The target is T-cadherin.

Target sequence: SILATPILIPENQRPPFPRSVGKVIRSEGTEGAKFRLSGKGVDQDPKGIFRINEISGDVSVTRPLDREAIANYELEVEVTDLSGKIIDGPVRLDISVID

Starting antibody Fv, numbered sequentially along each chain: VH: QVQLQESGAELVRPGASVKLSCKASGYTFTSVLMNWVKQRPGQGLEWIGNIFLQRGSTNYNQKFKDKATLTVDKSSNTAYIQLSSPTSEDSAVYYCTRLDKGYVYWGQGTTLTVSA VL: DIQLTQSPALMSASPGEKVTMTCSASSSINLVYWYQQKPRSSPKPWIYLTSKLQSGVPARFSGSGSGTSYSLTISSMEAEDAATYYCQQFYSPPLTFGGGTKLELK

Predicted structure:
């Protein structure tokens, strides 16, 4: 199963970026498997704000966030095998921008 | 203002399953987590797990995975923790906490006593 | 699991003294929350997002840190500050707490 508790990010953080903000855990481990992150802020506009390390599950933010622009990001996490077949998830990963 | 009202103190015999509740009141909520925390007398705080109210998805501390079951009733804004096969080690204060927009709200705690 | 180690476990301070306590993580995290607990009471939110004071917390409190090292500081100890302080991380489940620092009035 995938453990994805919400991530809290203060707005207007200073460099450096990318900045690690949380970690997604798979209870079965990640041998032969990859994390995939999707949603608005990743592969839908605005794109490229968040990334996930496909092996470790570390989630990072690539730029300062503005709570007045977008206060919450509702993302999805999946785990695939090496051929790209989904083997776990999707589960919601919520990211809250904090004032 | 969010308030978390936990169920009253419980005295149970070993092995008698028990279910504690935590009712949220105040503003309408979306996309929030309810956490459960254990504190034995004179000891520190242990995170048991959480439940995501909107989807009912759970995250458990491995230590409590075979002890605790977290559920939610969205219509009543009530979260529950059920403790299986309680022993004296389960005697503690159980807190519910709610993470909402960066703030953590704490219930008043429920004292569970498992009689020897 | 990320272990949070609070130091010292027990300390005393006289009124007016500067107090600093630490919360050290076994691996890098992004932020911590701090809670104050007095005997026979539930923990109270105290500092959130590492450095932001909860409403009602006196300005003599501050929080700081990054990576593996975080601290809570009281610029000038007052009698009401005697309590046990806990840190918590929300970076990676399980969402662990530190073991606490008990601060006593000397």
């Amino acid at each position: 199963s995938i453990l994805a508790t919400p991530i809290l990010i203060p707005e207007n953080q200073r460099p450096p970026f990318p900045r690690s903000v949380g970690k997604v855990i798979r209870s079965e481990g990640t041998e032969g498997a990859k994390f995939r992150l999707s949603g608005k802020g990743v592969d839908q506009d605005p794109k490229g704000i968040f990334r996930i390390n496909e092996i470790s599950g570390d989630v990072s933010v690539t730029r300062p966030l503005d709570r007045e622009a977008i206060a919450n990001y509702e993302l999805e996490v999946e785990v695939t095998d090496l051929s790209g077949k989904i083997i776990d998830g999707p589960v919601r990963l919520d990211i809250s921008v904090i004032d | 203002q969010v308030q978390l009202q936990e169920s009253g103190a419980e005295l149970v015999r070993p092995g008698a399953s028990v279910k504690l509740s935590c009712k949220a009141s105040g503003y309408t909520f979306t996309s929030v987590l309810m956490n459960w925390v254990k504190q034995r007398p004179g000891q520190g705080l242990e995170w048991i797990g959480n439940i995501f109210l909107q989807r009912g998805s759970t995250n458990y501390n491995q230590k409590f995975k075979d002890k605790a079951t977290l559920t939610v009733d969205k219509s009543s804004n009530t979260a529950y923790i059920q403790l299986s096969s309680p022993t004296s080690e389960d005697s503690a204060v159980y807190y519910c906490t709610r993470l909402d927009k960066g703030y953590v709200y704490w219930g008043q705690g429920t004292t569970l006593t498992v009689s020897a | 699991d990320i272990q949070l180690t609070q130091s010292p476990a027990l300390m005393s301070a006289s009124p007016g003294e500067k107090v600093t306590m630490t919360c050290s993580a076994s691996s890098s995290i992004n932020l911590v929350y701090w809670y104050q607990q007095k005997p026979r009471s539930s923990p109270k939110p105290w500092i959130y997002l590492t450095s932001k004071l909860q409403s009602g917390v006196p300005a003599r409190f501050s929080g700081s840190g990054s990576g593996t090292s975080y601290s809570l500081t009281i610029s000038s100890m007052e009698a009401e500050d005697a309590a046990t302080y806990y840190c918590q991380q929300f970076y990676s489940p399980p969402l662990t707490f530190g073991g606490g620092t008990k601060l006593e009035l000397k």

All structures are computed, and each effect comes from comparing predicted interfaces rather than from measurement.

Carrying N to K at light-chain position 30 and L to K at light-chain position 49, the binder is predicted to attach far less firmly. In the starting design, the initial baseline, light-chain N30 in CDR-L1 hydrogen-bonds to the backbone of target V21, while light-chain L49 in CDR-L2 rests on target P10 and I98. The candidate has no reliable pose. Charged lysines probably suit these largely nonpolar partners poorly, although the two effects cannot be separated.

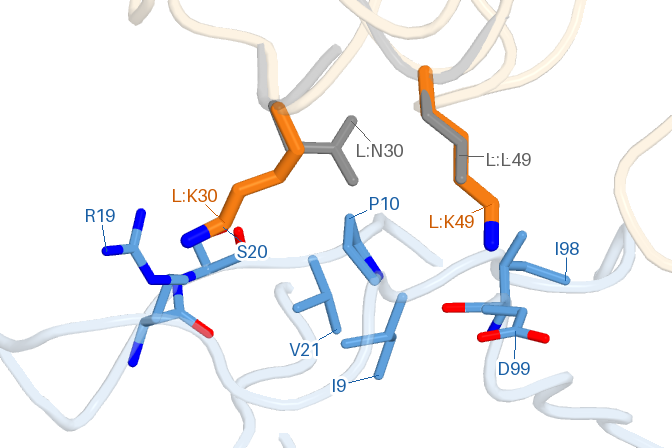
Light-chain N30K and L49K, overlaid on the baseline pose near target P10, V21 and I98, with old side chains gray, new ones orange and target residues blue. These views use one predicted model apiece and draw its polar contacts as dashes; the description keeps to bonds found in a majority of the models.

The candidate with N to A at heavy-chain position 59 is predicted to bind about as strongly as the baseline. This CDR-H2 asparagine lies against target L3 and T5, which alanine only grazes. That packing appears dispensable here, and the baseline stays.

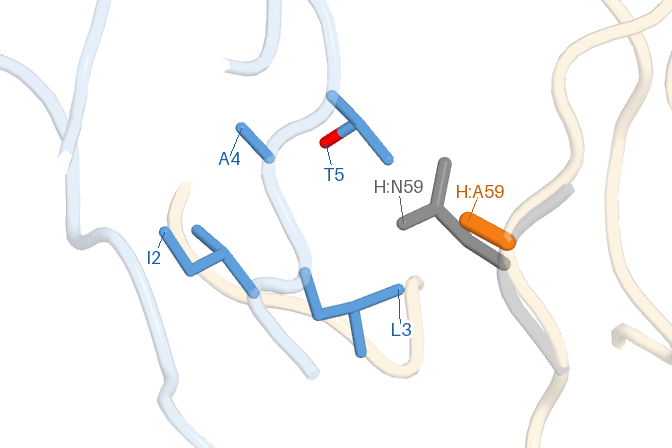
Heavy-chain N59A beside target L3, A4 and T5.

If L to M at light-chain position 31 and S to D at light-chain position 92 are introduced, predicted binding is severely impaired. Light-chain L31 in CDR-L1 brushes target L8 and P10, and light-chain S92 in CDR-L3 brushes target K23 and I25. Although aspartate could in principle pair with the lysine, no dependable complex emerges. Such faint original contacts do not explain the loss.

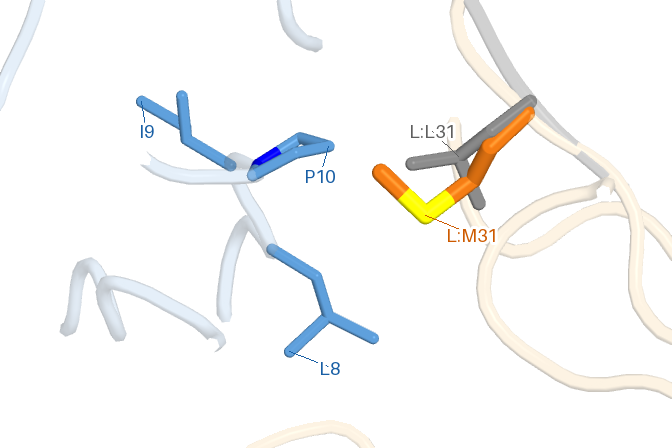
Light-chain L31M, overlaid on the baseline pose near target L8, I9 and P10.

The form with L to Q at light-chain position 31 performs worse than the baseline in the prediction. Glutamine keeps no steady contact with the target. Light-chain Y48 and L95 gain packing on target I98 and T5 respectively, but heavy-chain N59 leaves target T5 and light-chain Y91 loses its hydrogen bond to target S20. A polar residue beside nonpolar target L8 and P10 may shift the wider interface.

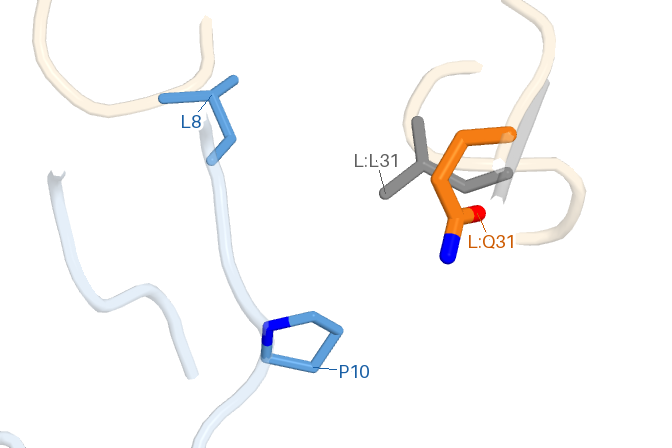
Light-chain L31Q near target L8 and P10.

With R to Y at heavy-chain position 55 and N to W at light-chain position 30, the binder is expected to attach about as firmly as the baseline. In CDR-H2, tyrosine replaces a positive charge next to target R92 and hydrogen-bonds to that residue. The tryptophan hydrogen-bonds to the backbone of target L8 and V21 and spreads over I9, P10, Q13, R19 and V21. Light-chain L95 also reaches target T5. The added contacts bring no net benefit, and neither edit is kept.

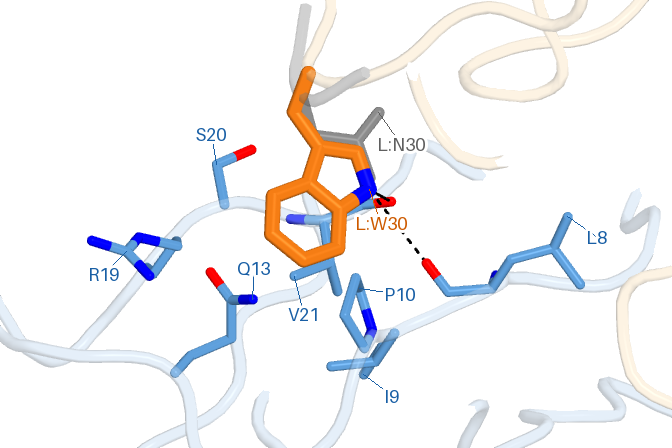
Light-chain N30W among target L8, P10, Q13, R19 and V21.

For S to G at heavy-chain position 31 with L to T at light-chain position 31, computed binding is much weaker than the baseline's. The CDR-H1 serine has no lasting target contact, the leucine only skims target L8 and P10, and the candidate finds no convincing pose. Glycine may loosen its loop and threonine may fit the nonpolar surroundings poorly, but neither effect is isolated.

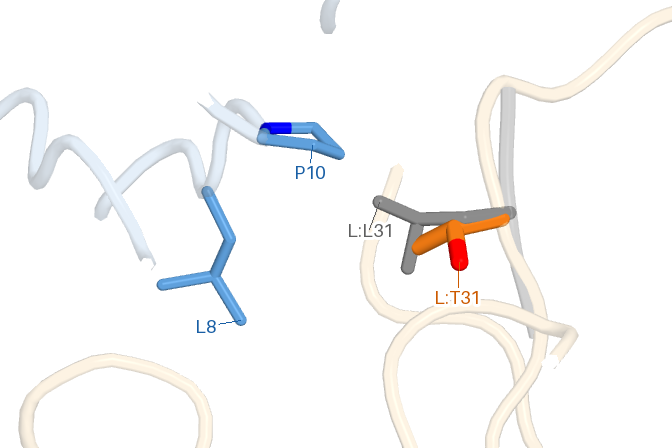
Light-chain L31T, overlaid on the baseline pose near target L8 and P10.

If R to Y at heavy-chain position 55 is introduced alone, predicted binding improves. Arginine presses against the like-charged target R92, whereas tyrosine here makes only light contact. Heavy-chain W47 and light-chain L95 gain packing on target T5, and heavy-chain K101 no longer lies close to the positive target R67. Reduced repulsion in this setting is a plausible cause, and the result suggests that light-chain W30 offset the benefit earlier. This candidate becomes the baseline.

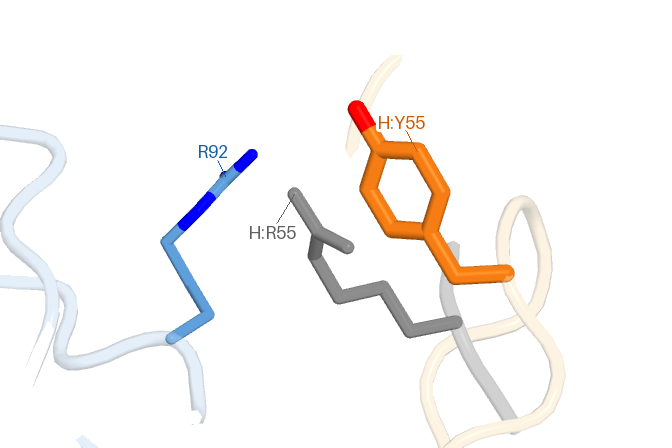
Heavy-chain R55Y beside target R92.

The form with N to Y at light-chain position 30 and F to T at light-chain position 90 is predicted to perform far worse than the baseline. The edits remove the asparagine that bonds to the backbone of target V21 and the CDR-L3 ring that lies on target L8. No trustworthy pose remains. Since position 30 accommodated tryptophan, lost cover of target L8 is the more tempting explanation, though it is unproven.

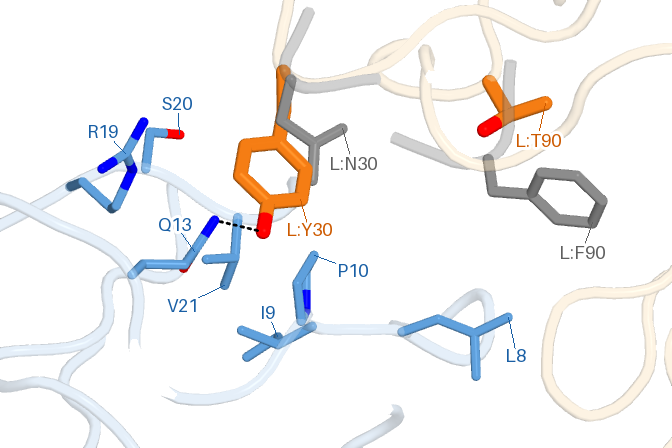
Light-chain N30Y and F90T near target L8, P10 and V21.

Carrying E in place of L at light-chain position 31, the binder is expected to attach much less firmly. Leucine's light touch on target L8 and P10 gives way to a complex that cannot be placed with confidence. Together with the glutamine result, this suggests that the site disfavors polar side chains, and especially a negative charge that would have to shed water beside nonpolar residues.

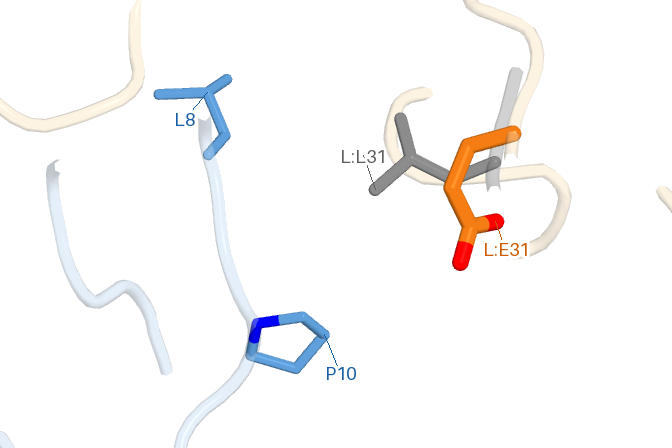
Light-chain L31E near target L8 and P10.

The candidate with M to F at heavy-chain position 34 and V to Y at heavy-chain position 104 is predicted to bind more strongly than the baseline. Neither position, in CDR-H1 and CDR-H3 respectively, holds a steady target contact before or after, so contacts do not explain the gain. The larger aromatic side chains may support the loops from within the antibody. Both edits pass into the baseline.

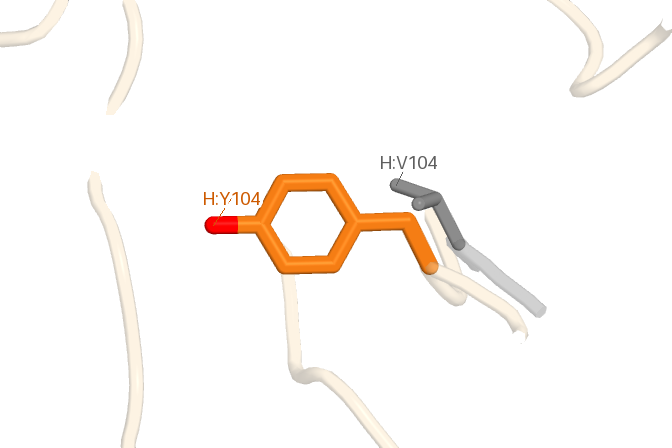
Heavy-chain V104Y, with no target residue close enough to be drawn.

Introducing Y to F at light-chain position 48 and Y to K at light-chain position 91 greatly impairs modelled binding. Light-chain Y48, a framework residue, sits against target I98. Light-chain Y91 in CDR-L3 lies along the target strand from S20 to G22, hydrogen-bonds to target S20 and D58, and pairs backbone to backbone with target K23. The candidate lacks a credible pose. Exchanging that ring for a flexible cation near target K23 is the more drastic edit and the likelier cause.

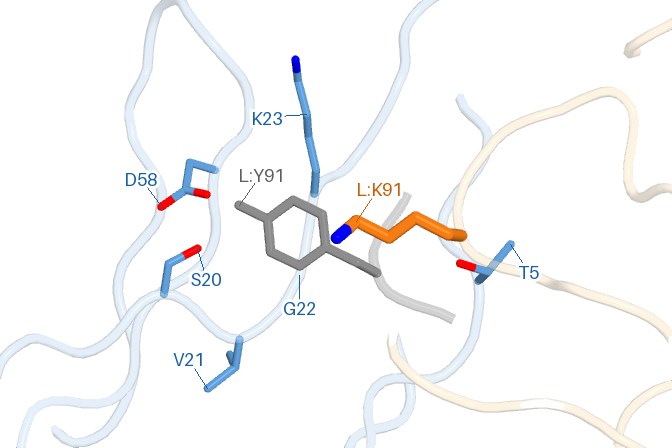
Light-chain Y91K near target S20, V21, G22, K23 and D58.

The form with L to V at light-chain position 31 and Y to P at light-chain position 33 fares far worse than the baseline in the prediction. These CDR-L1 residues both border target L8, the leucine lightly and the tyrosine closely, and the candidate has no well-defined pose. Proline removes the ring and constrains the backbone, which could disturb the loop, but the shorter valine may also contribute.

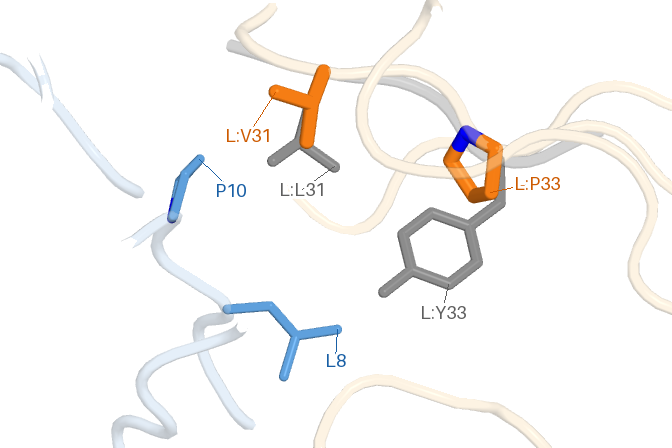
Light-chain L31V and Y33P near target L8 and P10.

With L to M at heavy-chain position 33 and Y to R at heavy-chain position 55, the binder is predicted to attach more firmly. Methionine in CDR-H1 packs against target P6, as leucine did. The restored arginine gives up the hydrogen bond that tyrosine makes to target R92 in the current baseline and again faces a like charge, but it now forms a salt bridge with target D94. Heavy-chain F52 gains packing on target P6, and light-chain S92 on target K23. Arginine may be worthwhile when it reaches D94, though the credit cannot be divided between the edits. The pair enters the baseline.

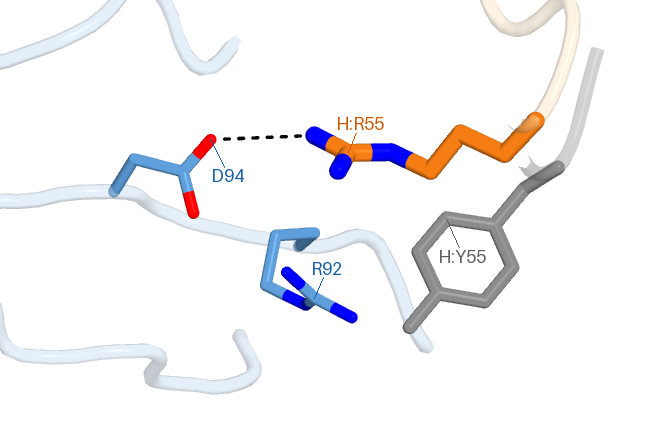
Heavy-chain Y55R beside target R92 and D94.

For Y to F at light-chain position 33 with Y to L at light-chain position 91, predicted binding is far weaker than the baseline's. The first tyrosine covers target L8, while the second spans target S20 to K23 and bonds to D58. No reliable pose is found. Phenylalanine retains a ring but leucine does not, so the loss of a flat surface along the strand is the stronger suspect.

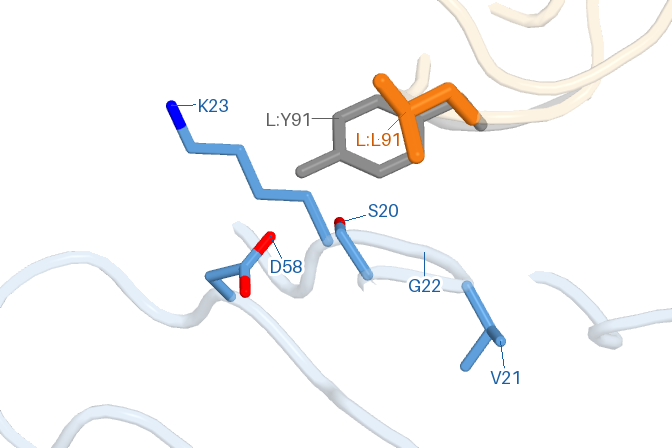
Light-chain Y91L near target S20, V21, G22, K23 and D58.

If N to R at light-chain position 30 and Y to A at light-chain position 33 are introduced, the prediction is a large impairment. Arginine moves the backbone hydrogen bond and packing from target V21 to S20, and alanine loses hold of target L8. Heavy-chain N59 gains contact with target L3, but heavy-chain R55 loses its salt bridge to target D94. Uncovering L8 and shifting along the strand may both contribute.

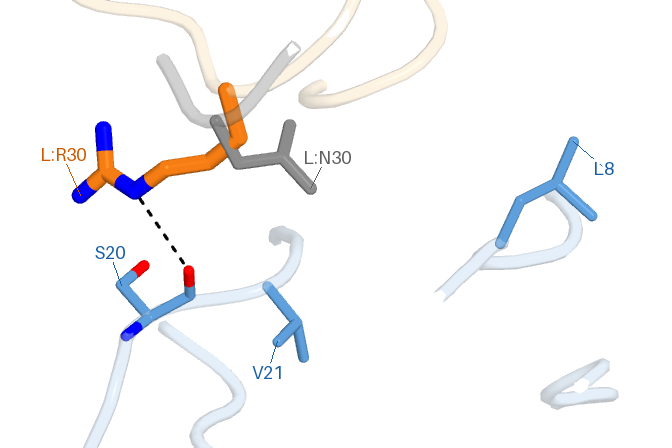
Light-chain N30R near target L8, S20 and V21.

The form with Y to F at light-chain position 91 is predicted to perform on a par with the baseline, which stays in place. The hydrogen bonds to target S20 and D58 disappear, as does the packing of light-chain S92 on target K23. Phenylalanine nevertheless preserves the packing from target S20 to K23 and the backbone pairing with K23. The ring therefore seems to matter more than the hydroxyl, consistent with the losses in the lysine and leucine candidates.

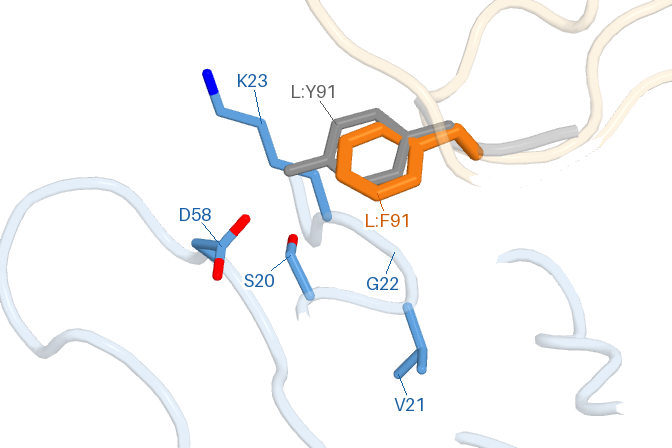
Light-chain Y91F near target S20, V21, G22, K23 and D58.

Carrying K to W at heavy-chain position 101 and P to D at light-chain position 93, the binder is expected to attach far less firmly. The CDR-H3 lysine only grazes target R67 and I98, whereas the CDR-L3 proline nestles against target L3, T5 and I25. The complex is no longer placed with confidence. Aspartate probably suits that mostly nonpolar patch poorly, and the bulk of tryptophan could also interfere.

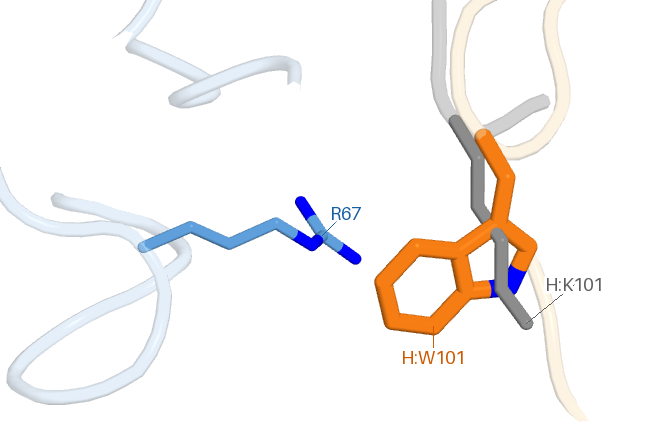
Heavy-chain K101W, overlaid on the baseline pose near target R67.

The candidate with M to V at heavy-chain position 33 and Y to F at light-chain position 48 is predicted to bind about as strongly as the baseline. Valine scarcely reaches target P6, and phenylalanine loses the tyrosine's faint contact with target I98. Neither original side chain appears essential, which also points to light-chain K91 as the cause of the earlier loss involving F48. The edits are not kept.

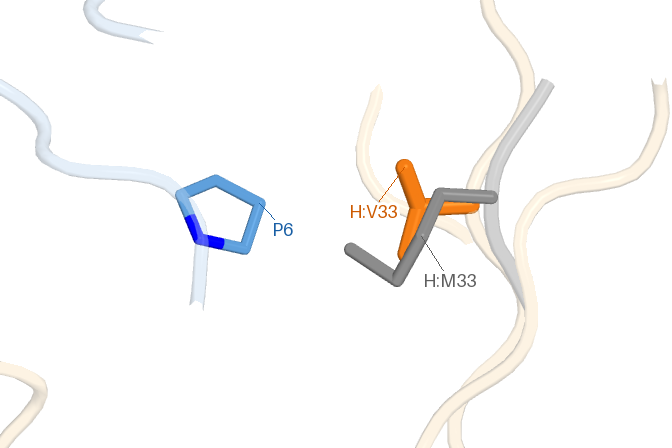
Heavy-chain M33V beside target P6.

The best design overall carries three heavy-chain edits: L to M at position 33, M to F at position 34 and V to Y at position 104. Heavy-chain position 55 is back to arginine, and the light chain is unchanged. Its interface is modelled with confidence, and its predicted binding is far better than that of the starting design.

Final sequence: VH: QVQLQESGAELVRPGASVKLSCKASGYTFTSVMFNWVKQRPGQGLEWIGNIFLQRGSTNYNQKFKDKATLTVDKSSNTAYIQLSSPTSEDSAVYYCTRLDKGYYYWGQGTTLTVSA VL: DIQLTQSPALMSASPGEKVTMTCSASSSINLVYWYQQKPRSSPKPWIYLTSKLQSGVPARFSGSGSGTSYSLTISSMEAEDAATYYCQQFYSPPLTFGGGTKLELK

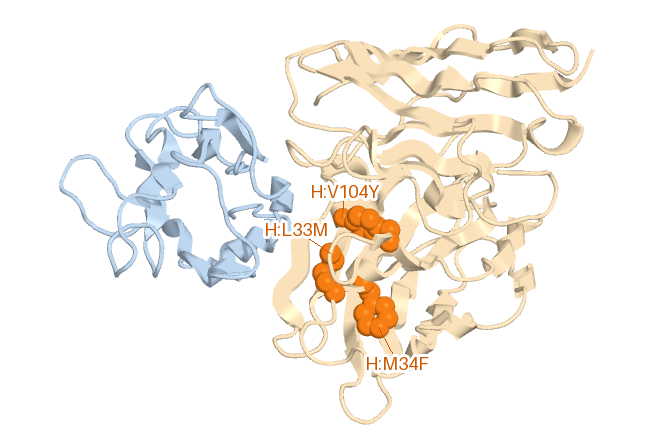
The whole final complex, with the target pale blue, the binder pale orange and side chains that differ from the start shown as orange spheres.

Against T-cadherin, the predictions favor preserving the light-chain core of the interface. They point to an aromatic ring at position 91 along target S20 to K23, with the hydroxyl optional, and to leucine at position 31 beside target L8 and P10. Light-chain Y33 and F90 near target L8, L49 on target P10 and I98, and P93 on target L3, T5 and I25 are best retained, although each was changed only alongside another edit. Light-chain N30 supplies a backbone hydrogen bond to target V21, and larger replacements show no advantage.

The heavy chain appears more adaptable. The predictions favor a hydrophobic residue at position 33 by target P6, and the aromatic pair F34 and Y104 away from direct contact. At position 55 they favor either tyrosine next to target R92 or an arginine that also reaches target D94. They disfavor polar or charged residues at light-chain position 31, and candidates that put charges on the nonpolar patches or remove the rings covering target L8 and the S20 to K23 strand.